Stepwise substitutions in a helical minibinder against a DUF4440 domain-containing protein

The target was a DUF4440 domain-containing protein from Chloroflexota, possibly one domain of a longer sequence.

Target sequence: MTHHPAIQEVIDLHTFFEAWLGGALPATDAAFARFMDATDPGFTLIGPDGATMHAAAVADWIRGAHATRPGFRLWTTDHQLCYADGVCALVTYLEWQMRDGVTTCRISTALFVAAPGAPNGFAWRHVHETWRTPG

Starting minibinder, 74 residues, the first parent sequence: MTVEELIRKIRRLLRRARPLLADPTDVARYRGLRRSAREAIRSGDEAELEPAVSDLENHLDFLKAKAAARRRRR

Computed backbone of the complex, before any changes:
Amino acid sequence: MTHHPAIQEVIDLHTFFEAWLGGALPATDAAFARFMDATDPGFTLIGPDGATMHAAAVADWIRGAHATRPGFRLWTTDHQLCYADGVCALVTYLEWQMRDGVTTCRISTALFVAAPGAPNGFAWRHVHETWRTPG
Amino acid sequence: MTVEELIRKIRRLLRRARPLLADPTDVARYRGLRRSAREAIRSGDEAELEPAVSDLENHLDFLKAKAAARRRRR
Repeated sequence: MTHHPAIQEVIDLHTFFEAWLGGALPATDAAFARFMDATDPGFTLIGPDGATMHAAAVADWIRGAHATRPGFRLWTTDHQLCYADGVCALVTYLEWQMRDGVTTCRISTALFVAAPGAPNGFAWRHVHETWRTPG
Repeated sequence: MTVEELIRKIRRLLRRARPLLADPTDVARYRGLRRSAREAIRSGDEAELEPAVSDLENHLDFLKAKAAARRRRR
């Protein structure tokens, strides 16, 4: 069964984050390019605490967090393609993390824009997340 | 983790973040997180405490990355 490319991008980037933050990838620009190549220059993120971060701040944060979460688990479930056309896609999903024995779940909404040079043909444009009780 | 362990971790994360607050945006985010964490502590509920821990861990990671980037530019 094939996913819409934006859903595949959600899955693939979270696989990258698990490996990067957990220390399975080398701390090189070549490895980090997986994040940068998928991210629109106008990307913004509203995290579950309500803070907004812009693309440069997010990139600095992720680059600096390499291998800071040994044993970290990160995965996504319940992906839904809420809207898609040839220009953009809107996906919702559950984002699960386990860090230091603490498991949390966010419900995330991601807006993508078509980007032929991106790994899955869609680049992250905006994410908004809220906490969801596990279970 | 038990409720007691989660509460101790929250207090530790708040203590570690405080010296890294560099500008008014950092302070504002910290104060909001502290308020939410205190509410979670009052609840005594693991389901409230776990997100509070995660929010504080993320903020501390962000503050550390920001501080490191500033040192490299000097």

The structures and the effects of the changes described here were all computed, the effects from scores of the modelled interface, and none was measured in an experiment.

The first mutant carried D55→H, a change in helix 3 of the binder. It is predicted to weaken binding greatly, and the parent sequence was kept. In the parent, D55 packed against the target's W131 and formed a hydrogen bond to it, while its negative charge lay close to that of the target's D49. With histidine, the model could not settle on a reliable placement of the binder, so no new contacts can be read. Histidine is bulkier than aspartate and may not fit here, but the contacts do not establish the cause.

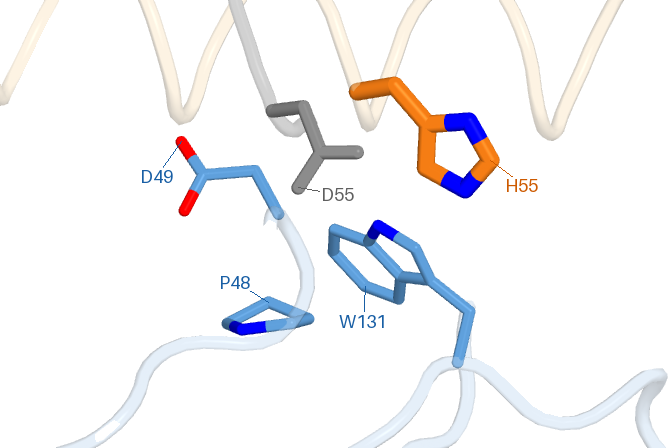
Close-up of D55→H with the target's P48, D49 and W131; the old side chain is gray, the new one orange and the target's residues blue. These views use one predicted model apiece and draw its polar contacts as dashes; the text counts only contacts that most of the models share.

The next mutant, R29→K, altered helix 2. By the score it is far inferior to the parent sequence, which was therefore retained. R29 formed a salt bridge with the target's D49 and packed on the target's A51. Lysine has the same positive charge, yet the complex was no longer modelled with confidence. Charge alone is therefore apparently not enough at this position. Arginine's larger head group may matter, although without a trustworthy model this remains a guess.

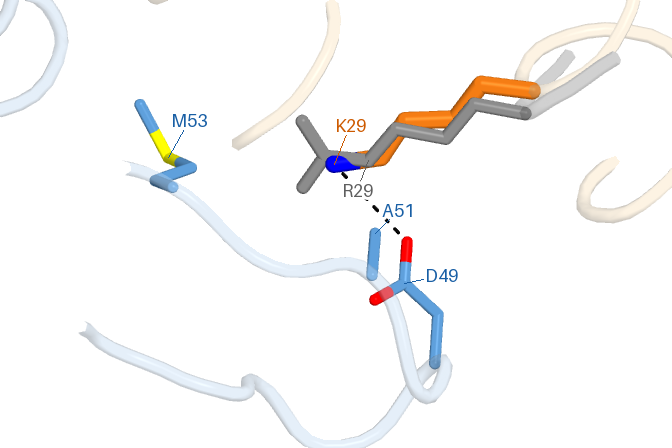
Close-up of R29→K with the target's D49, A51 and M53.

L33→Y, also in helix 2, is expected to hurt binding badly, and the parent sequence did not change. L33 packed on the target's D49, its only listed contact. Tyrosine is larger and adds a hydroxyl group, which could in principle interact with an acidic residue. No dependable arrangement of the two proteins was predicted, however, so whether tyrosine would make such a contact could not be judged. Its extra bulk is one possible reason for the result.

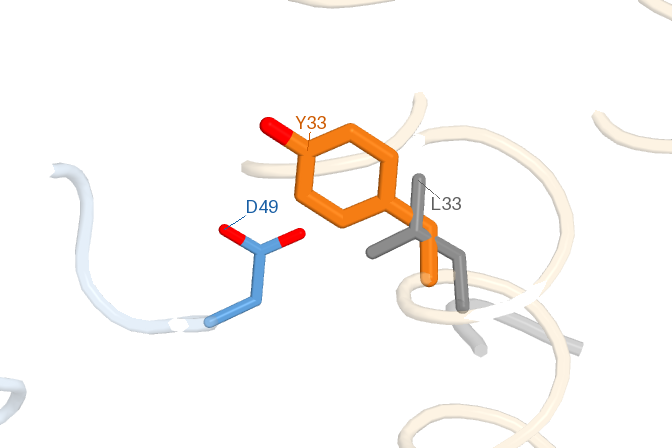
Close-up of L33→Y with the target's D49.

In helix 3, N58→L gave a mutant that is predicted to bind much more weakly, so it was set aside. N58 packed on the target's W61 and formed a hydrogen bond to the target's R69. Leucine could still offer a surface to the tryptophan, but it cannot form a side-chain hydrogen bond to the arginine. The loss of that polar partner may explain the result, though the uncertain placement of this mutant leaves no new contacts to confirm it.

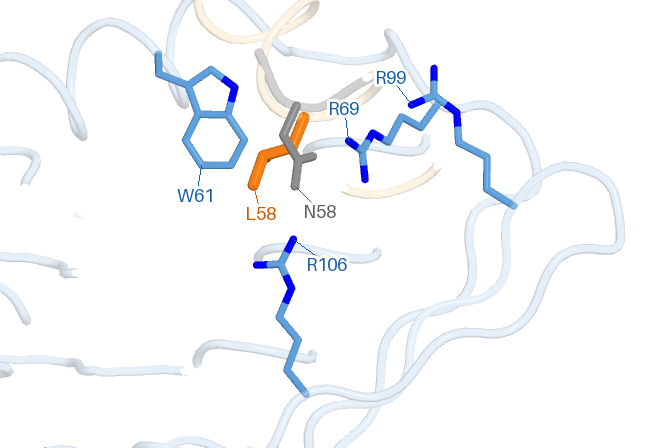
Close-up of N58→L with the target's W61, R69, R99 and R106.

The E57→D mutant, changed one position earlier in helix 3, scored about the same as the parent sequence and did not replace it. E57 packed on the target's R99 and formed a salt bridge with it, while sitting near the like charge of the target's D100. Aspartate kept all three features. The two side chains carry the same charge and differ by only one methylene group, which probably accounts for the small effect.

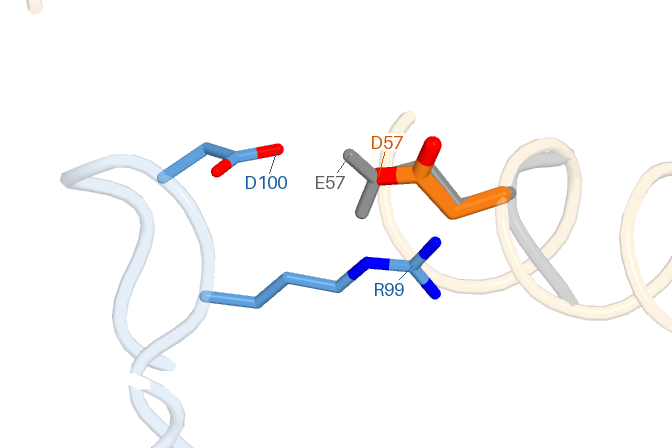
Close-up of E57→D with the target's R99 and D100.

A47→R, near the start of helix 3, is expected neither to help nor to hurt appreciably, and the parent sequence stood. A47 made only slight contact with the target's T133. The much longer, positively charged arginine made an equally slight contact with the neighboring P134. Proline offers no charge for arginine to pair with, so it is reasonable that the added charge brought no predicted benefit.

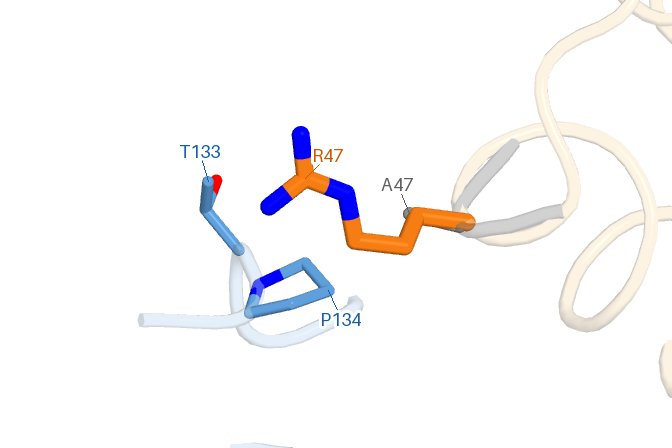
Close-up of A47→R with the target's T133 and P134.

Returning to helix 2, L33→A is predicted to weaken binding, and the parent sequence was again retained. Where L33 had packed on the target's D49, alanine made no lasting contact with the target. The simplest inference is that alanine is too small to replace the surface that leucine provided. Unlike the earlier tyrosine mutant at this position, this one was placed well enough for the lost contact to be seen.

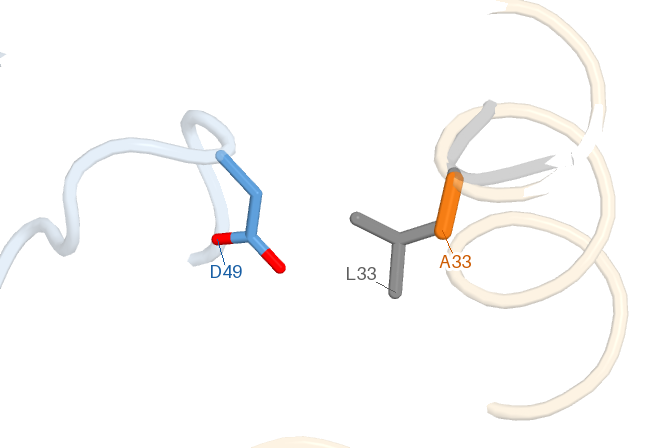
Close-up of L33→A with the target's D49.

S54→M, in helix 3, is far inferior by the score, and the parent sequence remained in use. S54 packed on the target's W131. Methionine kept that contact and also reached the target's R99 and T104, so the mutant had more packing partners but a much poorer predicted result. A long, nonpolar side chain may be hard to accommodate where a small, polar one had been. The contact list itself shows no loss that would explain the size of the effect.

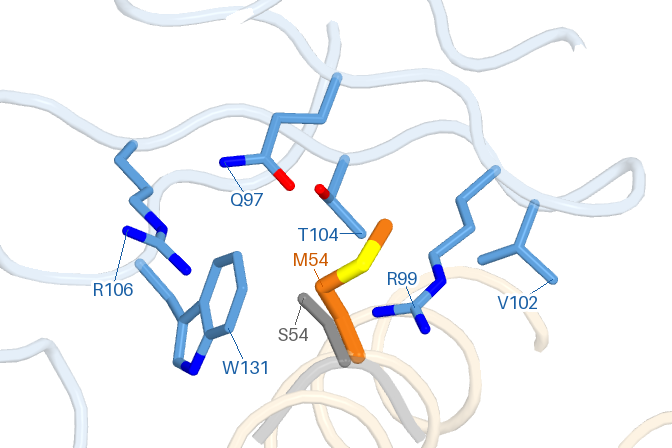
Close-up of S54→M with the target's Q97, R99, V102, T104, R106 and W131.

N58→D returned to the position where leucine had been tried. This mutant is superior by the score, and it became the new parent sequence. N58 had packed on the target's W61 and formed a hydrogen bond to the target's R69. D58 kept the packing and formed salt bridges with the target's R69 and R106. Elsewhere, the binder's R73 gained a salt bridge with the target's D60. A negative charge facing two arginines is a likely reason for the improvement, and it agrees with the poor result for uncharged, nonpolar leucine.

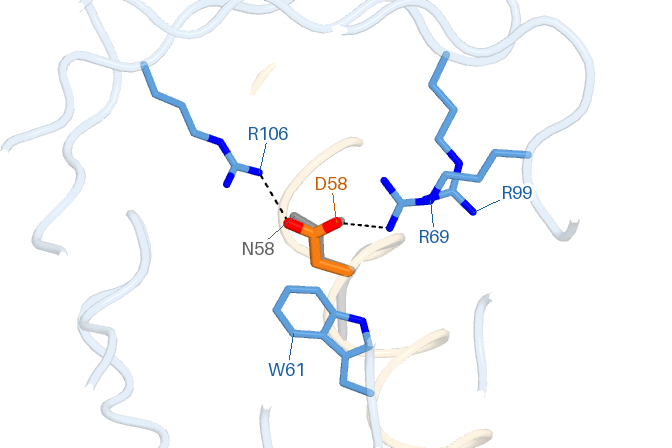
Close-up of N58→D with the target's W61, R69, R99 and R106.

D55→N was then tested in the new parent sequence. The predicted effect was negligible, so aspartate stayed. Asparagine preserved both the packing on the target's W131 and the hydrogen bond to it, and it removed the like charge near the target's D49. One might expect relief from that repulsion to help, but no clear gain appeared. The negative charge of D55 therefore seems to be neither essential nor very costly, whereas histidine at the same position had given a far poorer result.

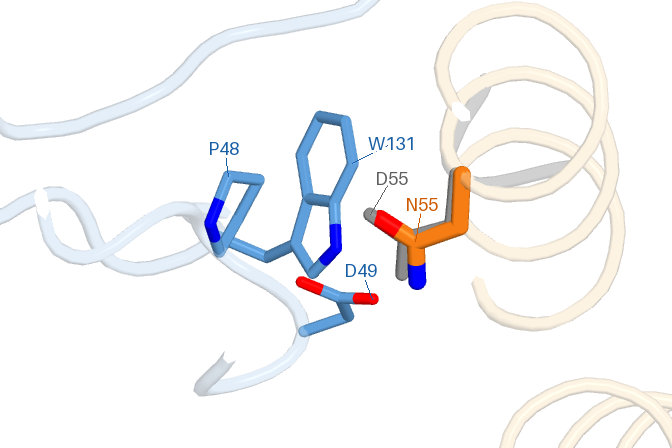
Close-up of D55→N with the target's P48, D49 and W131.

The mutant with P51→H, near the start of helix 3, is predicted to strengthen binding, and it was adopted as the parent sequence. Both P51 and its replacement packed on the target's W131, so the list of contacts did not change. Histidine has an aromatic ring that can pack well against tryptophan, and this may be why it scored better. The inference is tentative, because the same partner was listed before and after.

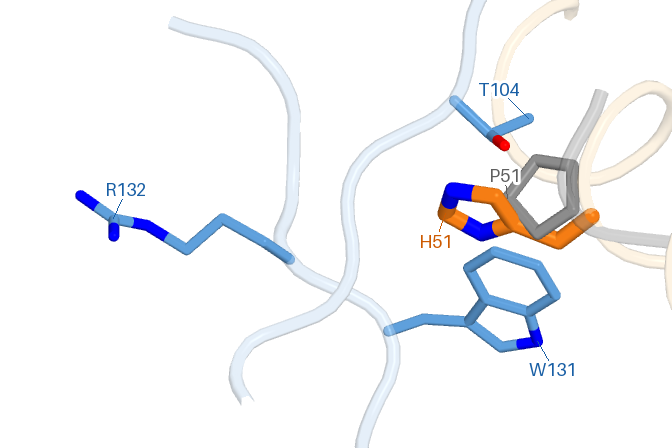
Close-up of P51→H with the target's T104, W131 and R132.

The same position was changed again, this time by H51→V. Binding is expected to suffer severely, and histidine was kept. Valine still packed on the target's W131, but two contacts elsewhere disappeared: the hydrogen bond from the binder's S54 to the target's R106, and the packing of the binder's F62 on the target's A57. Valine lacks both the aromatic ring and the polarity of histidine. Either difference might contribute, but contact with W131 is clearly not sufficient by itself for a good score.

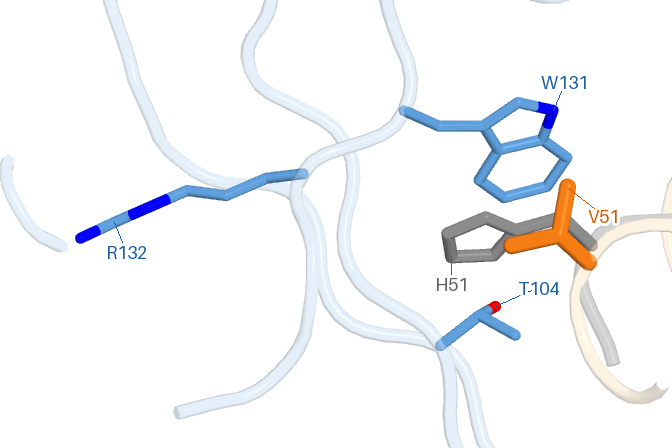
Close-up of H51→V with the target's T104, W131 and R132.

D61→E, farther along helix 3, produced a mutant that is superior by the score, and it became the parent sequence. D61 had formed salt bridges with the target's R69 and R99. E61 kept both and added hydrogen bonds to the target's W61 and T68. Two other binder residues also gained contacts: D55 packed on the target's D49, and D58 formed a salt bridge with the target's R99. Glutamate has the same charge as aspartate but is longer, and the extra reach probably allowed the added contacts at this position.

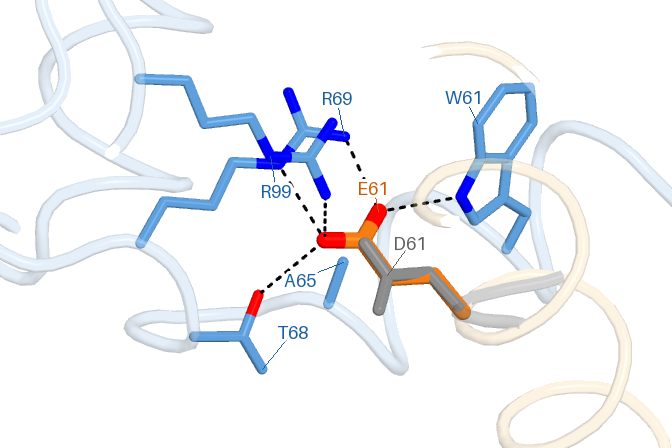
Close-up of D61→E with the target's W61, A65, T68, R69 and R99.

E57→D was tried a second time, now in the improved parent sequence. Once more it made little difference to the predicted binding, and glutamate stayed. D57 still packed on the target's R99 and still lay near the target's D100, but this time its salt bridge with R99 was missing. The loss may have cost little because D58 and E61 of the binder also formed salt bridges with that arginine.

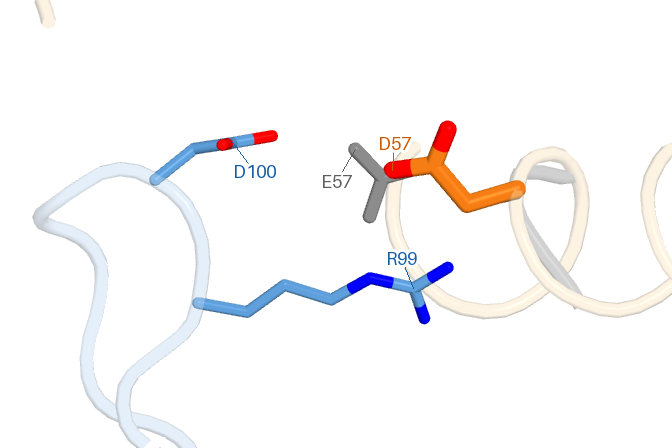
Close-up of E57→D in the later parent sequence, with the target's R99 and D100.

L33→Y was also repeated. The mutant is inferior by the score, though by less than when tyrosine was first tried, and leucine was retained. This time the complex could be modelled well enough to read its contacts. Y33 packed on the target's D49 and formed a hydrogen bond to it. E61 of the binder gained packing on the target's W61 and A65, while D55 lost its packing on D49. On balance these contacts do not explain the poorer score, although tyrosine's greater size may be unfavorable here.

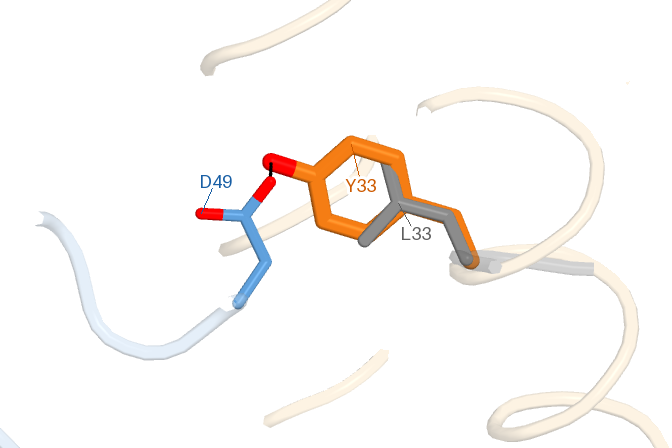
Close-up of L33→Y in the later parent sequence, with the target's D49.

With R72→A, close to the C-terminal end of helix 3, the score hardly moved, and the parent sequence was left unchanged. R72 lay near the target's R63, which has the same positive charge. Alanine removed that repulsion but made no lasting contact of its own. The original repulsion was probably weak, since its removal gave no clear benefit.

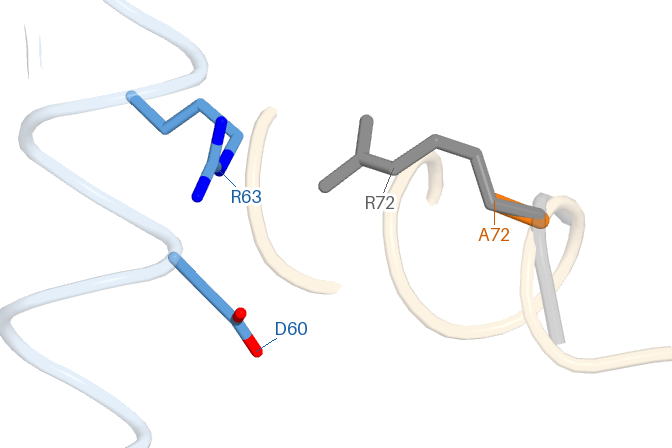
Close-up of R72→A with the target's D60 and R63.

D55→K reversed the charge at a position already tested with histidine and asparagine. It is predicted to weaken binding greatly, so aspartate remained. D55 now packed on the target's D49 and W131 and kept its hydrogen bond to W131. A positive lysine might have been expected to suit the negative D49, yet the model gave no reliable position for the binder. Simple charge pairing with D49 is therefore a poor guide here. Lysine's greater length may be a problem, but no contacts are available to test that idea.

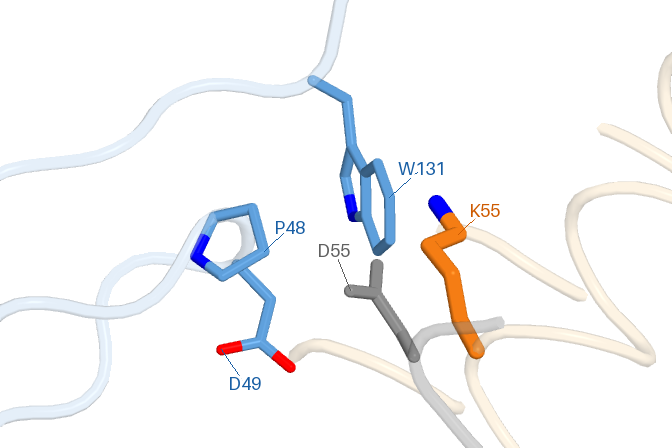
Close-up of D55→K with the target's P48, D49 and W131.

R72→V left the predicted binding essentially unchanged, and the parent sequence was kept. Like alanine, valine removed the positive charge near the target's R63 and made no steady contact with the target. Its larger nonpolar side chain gave no visible advantage over alanine, which suggests that this position has little influence on the interface.

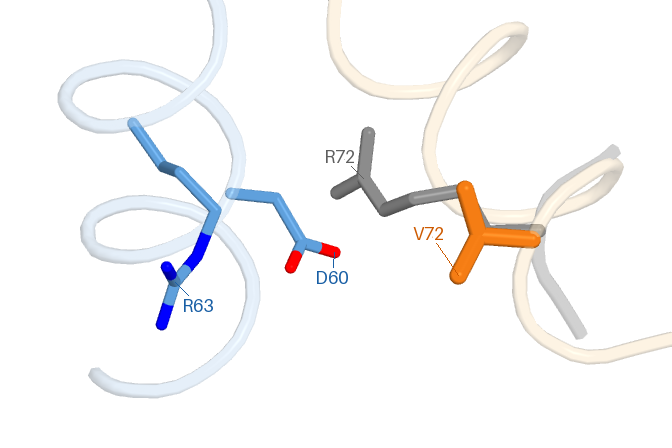
Close-up of R72→V with the target's D60 and R63.

The best design overall was the parent sequence carrying N58→D/P51→H/D61→E, which is far superior to the starting minibinder by the score.

Final sequence: MTVEELIRKIRRLLRRARPLLADPTDVARYRGLRRSAREAIRSGDEAELEHAVSDLEDHLEFLKAKAAARRRRR

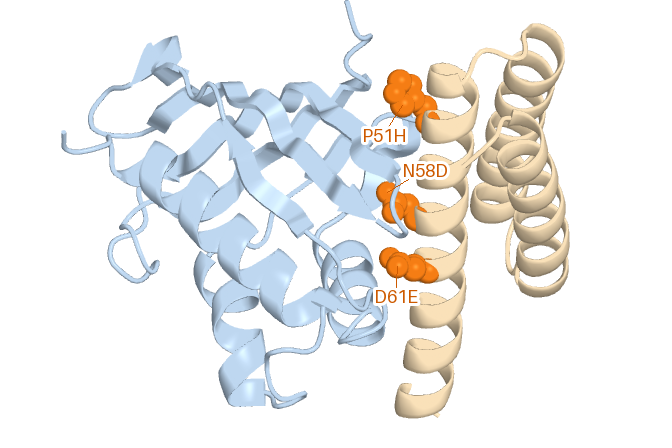
The whole final complex, with the target pale blue, the binder pale orange and the side chains that differ from the start shown as orange spheres.

For this target, the predictions favor a binder whose third helix presents negative charge to the arginines R69, R99 and R106. Positions 58 and 61 do most to illustrate this: aspartate is favored at 58, where leucine scored very poorly, and glutamate is favored over aspartate at 61. At position 57 either acidic residue was tolerated, and no uncharged one was tried.

The target's W131 is met by positions 51, 54 and 55. Histidine was the best of the three residues tried at 51, ahead of proline and far ahead of valine. Position 54 favored small, polar serine over methionine. At 55, aspartate and asparagine were equivalent, while histidine and lysine are best avoided.

On helix 2, the predictions favor arginine at 29, facing D49 and A51, and lysine did not replace it. Leucine is preferred at 33, since both the smaller alanine and the larger tyrosine scored worse. Positions 47 and 72 appear to matter little. More generally, adding contacts or pairing opposite charges did not guarantee a better score, so a new side chain also has to suit the space and the neighbors around it.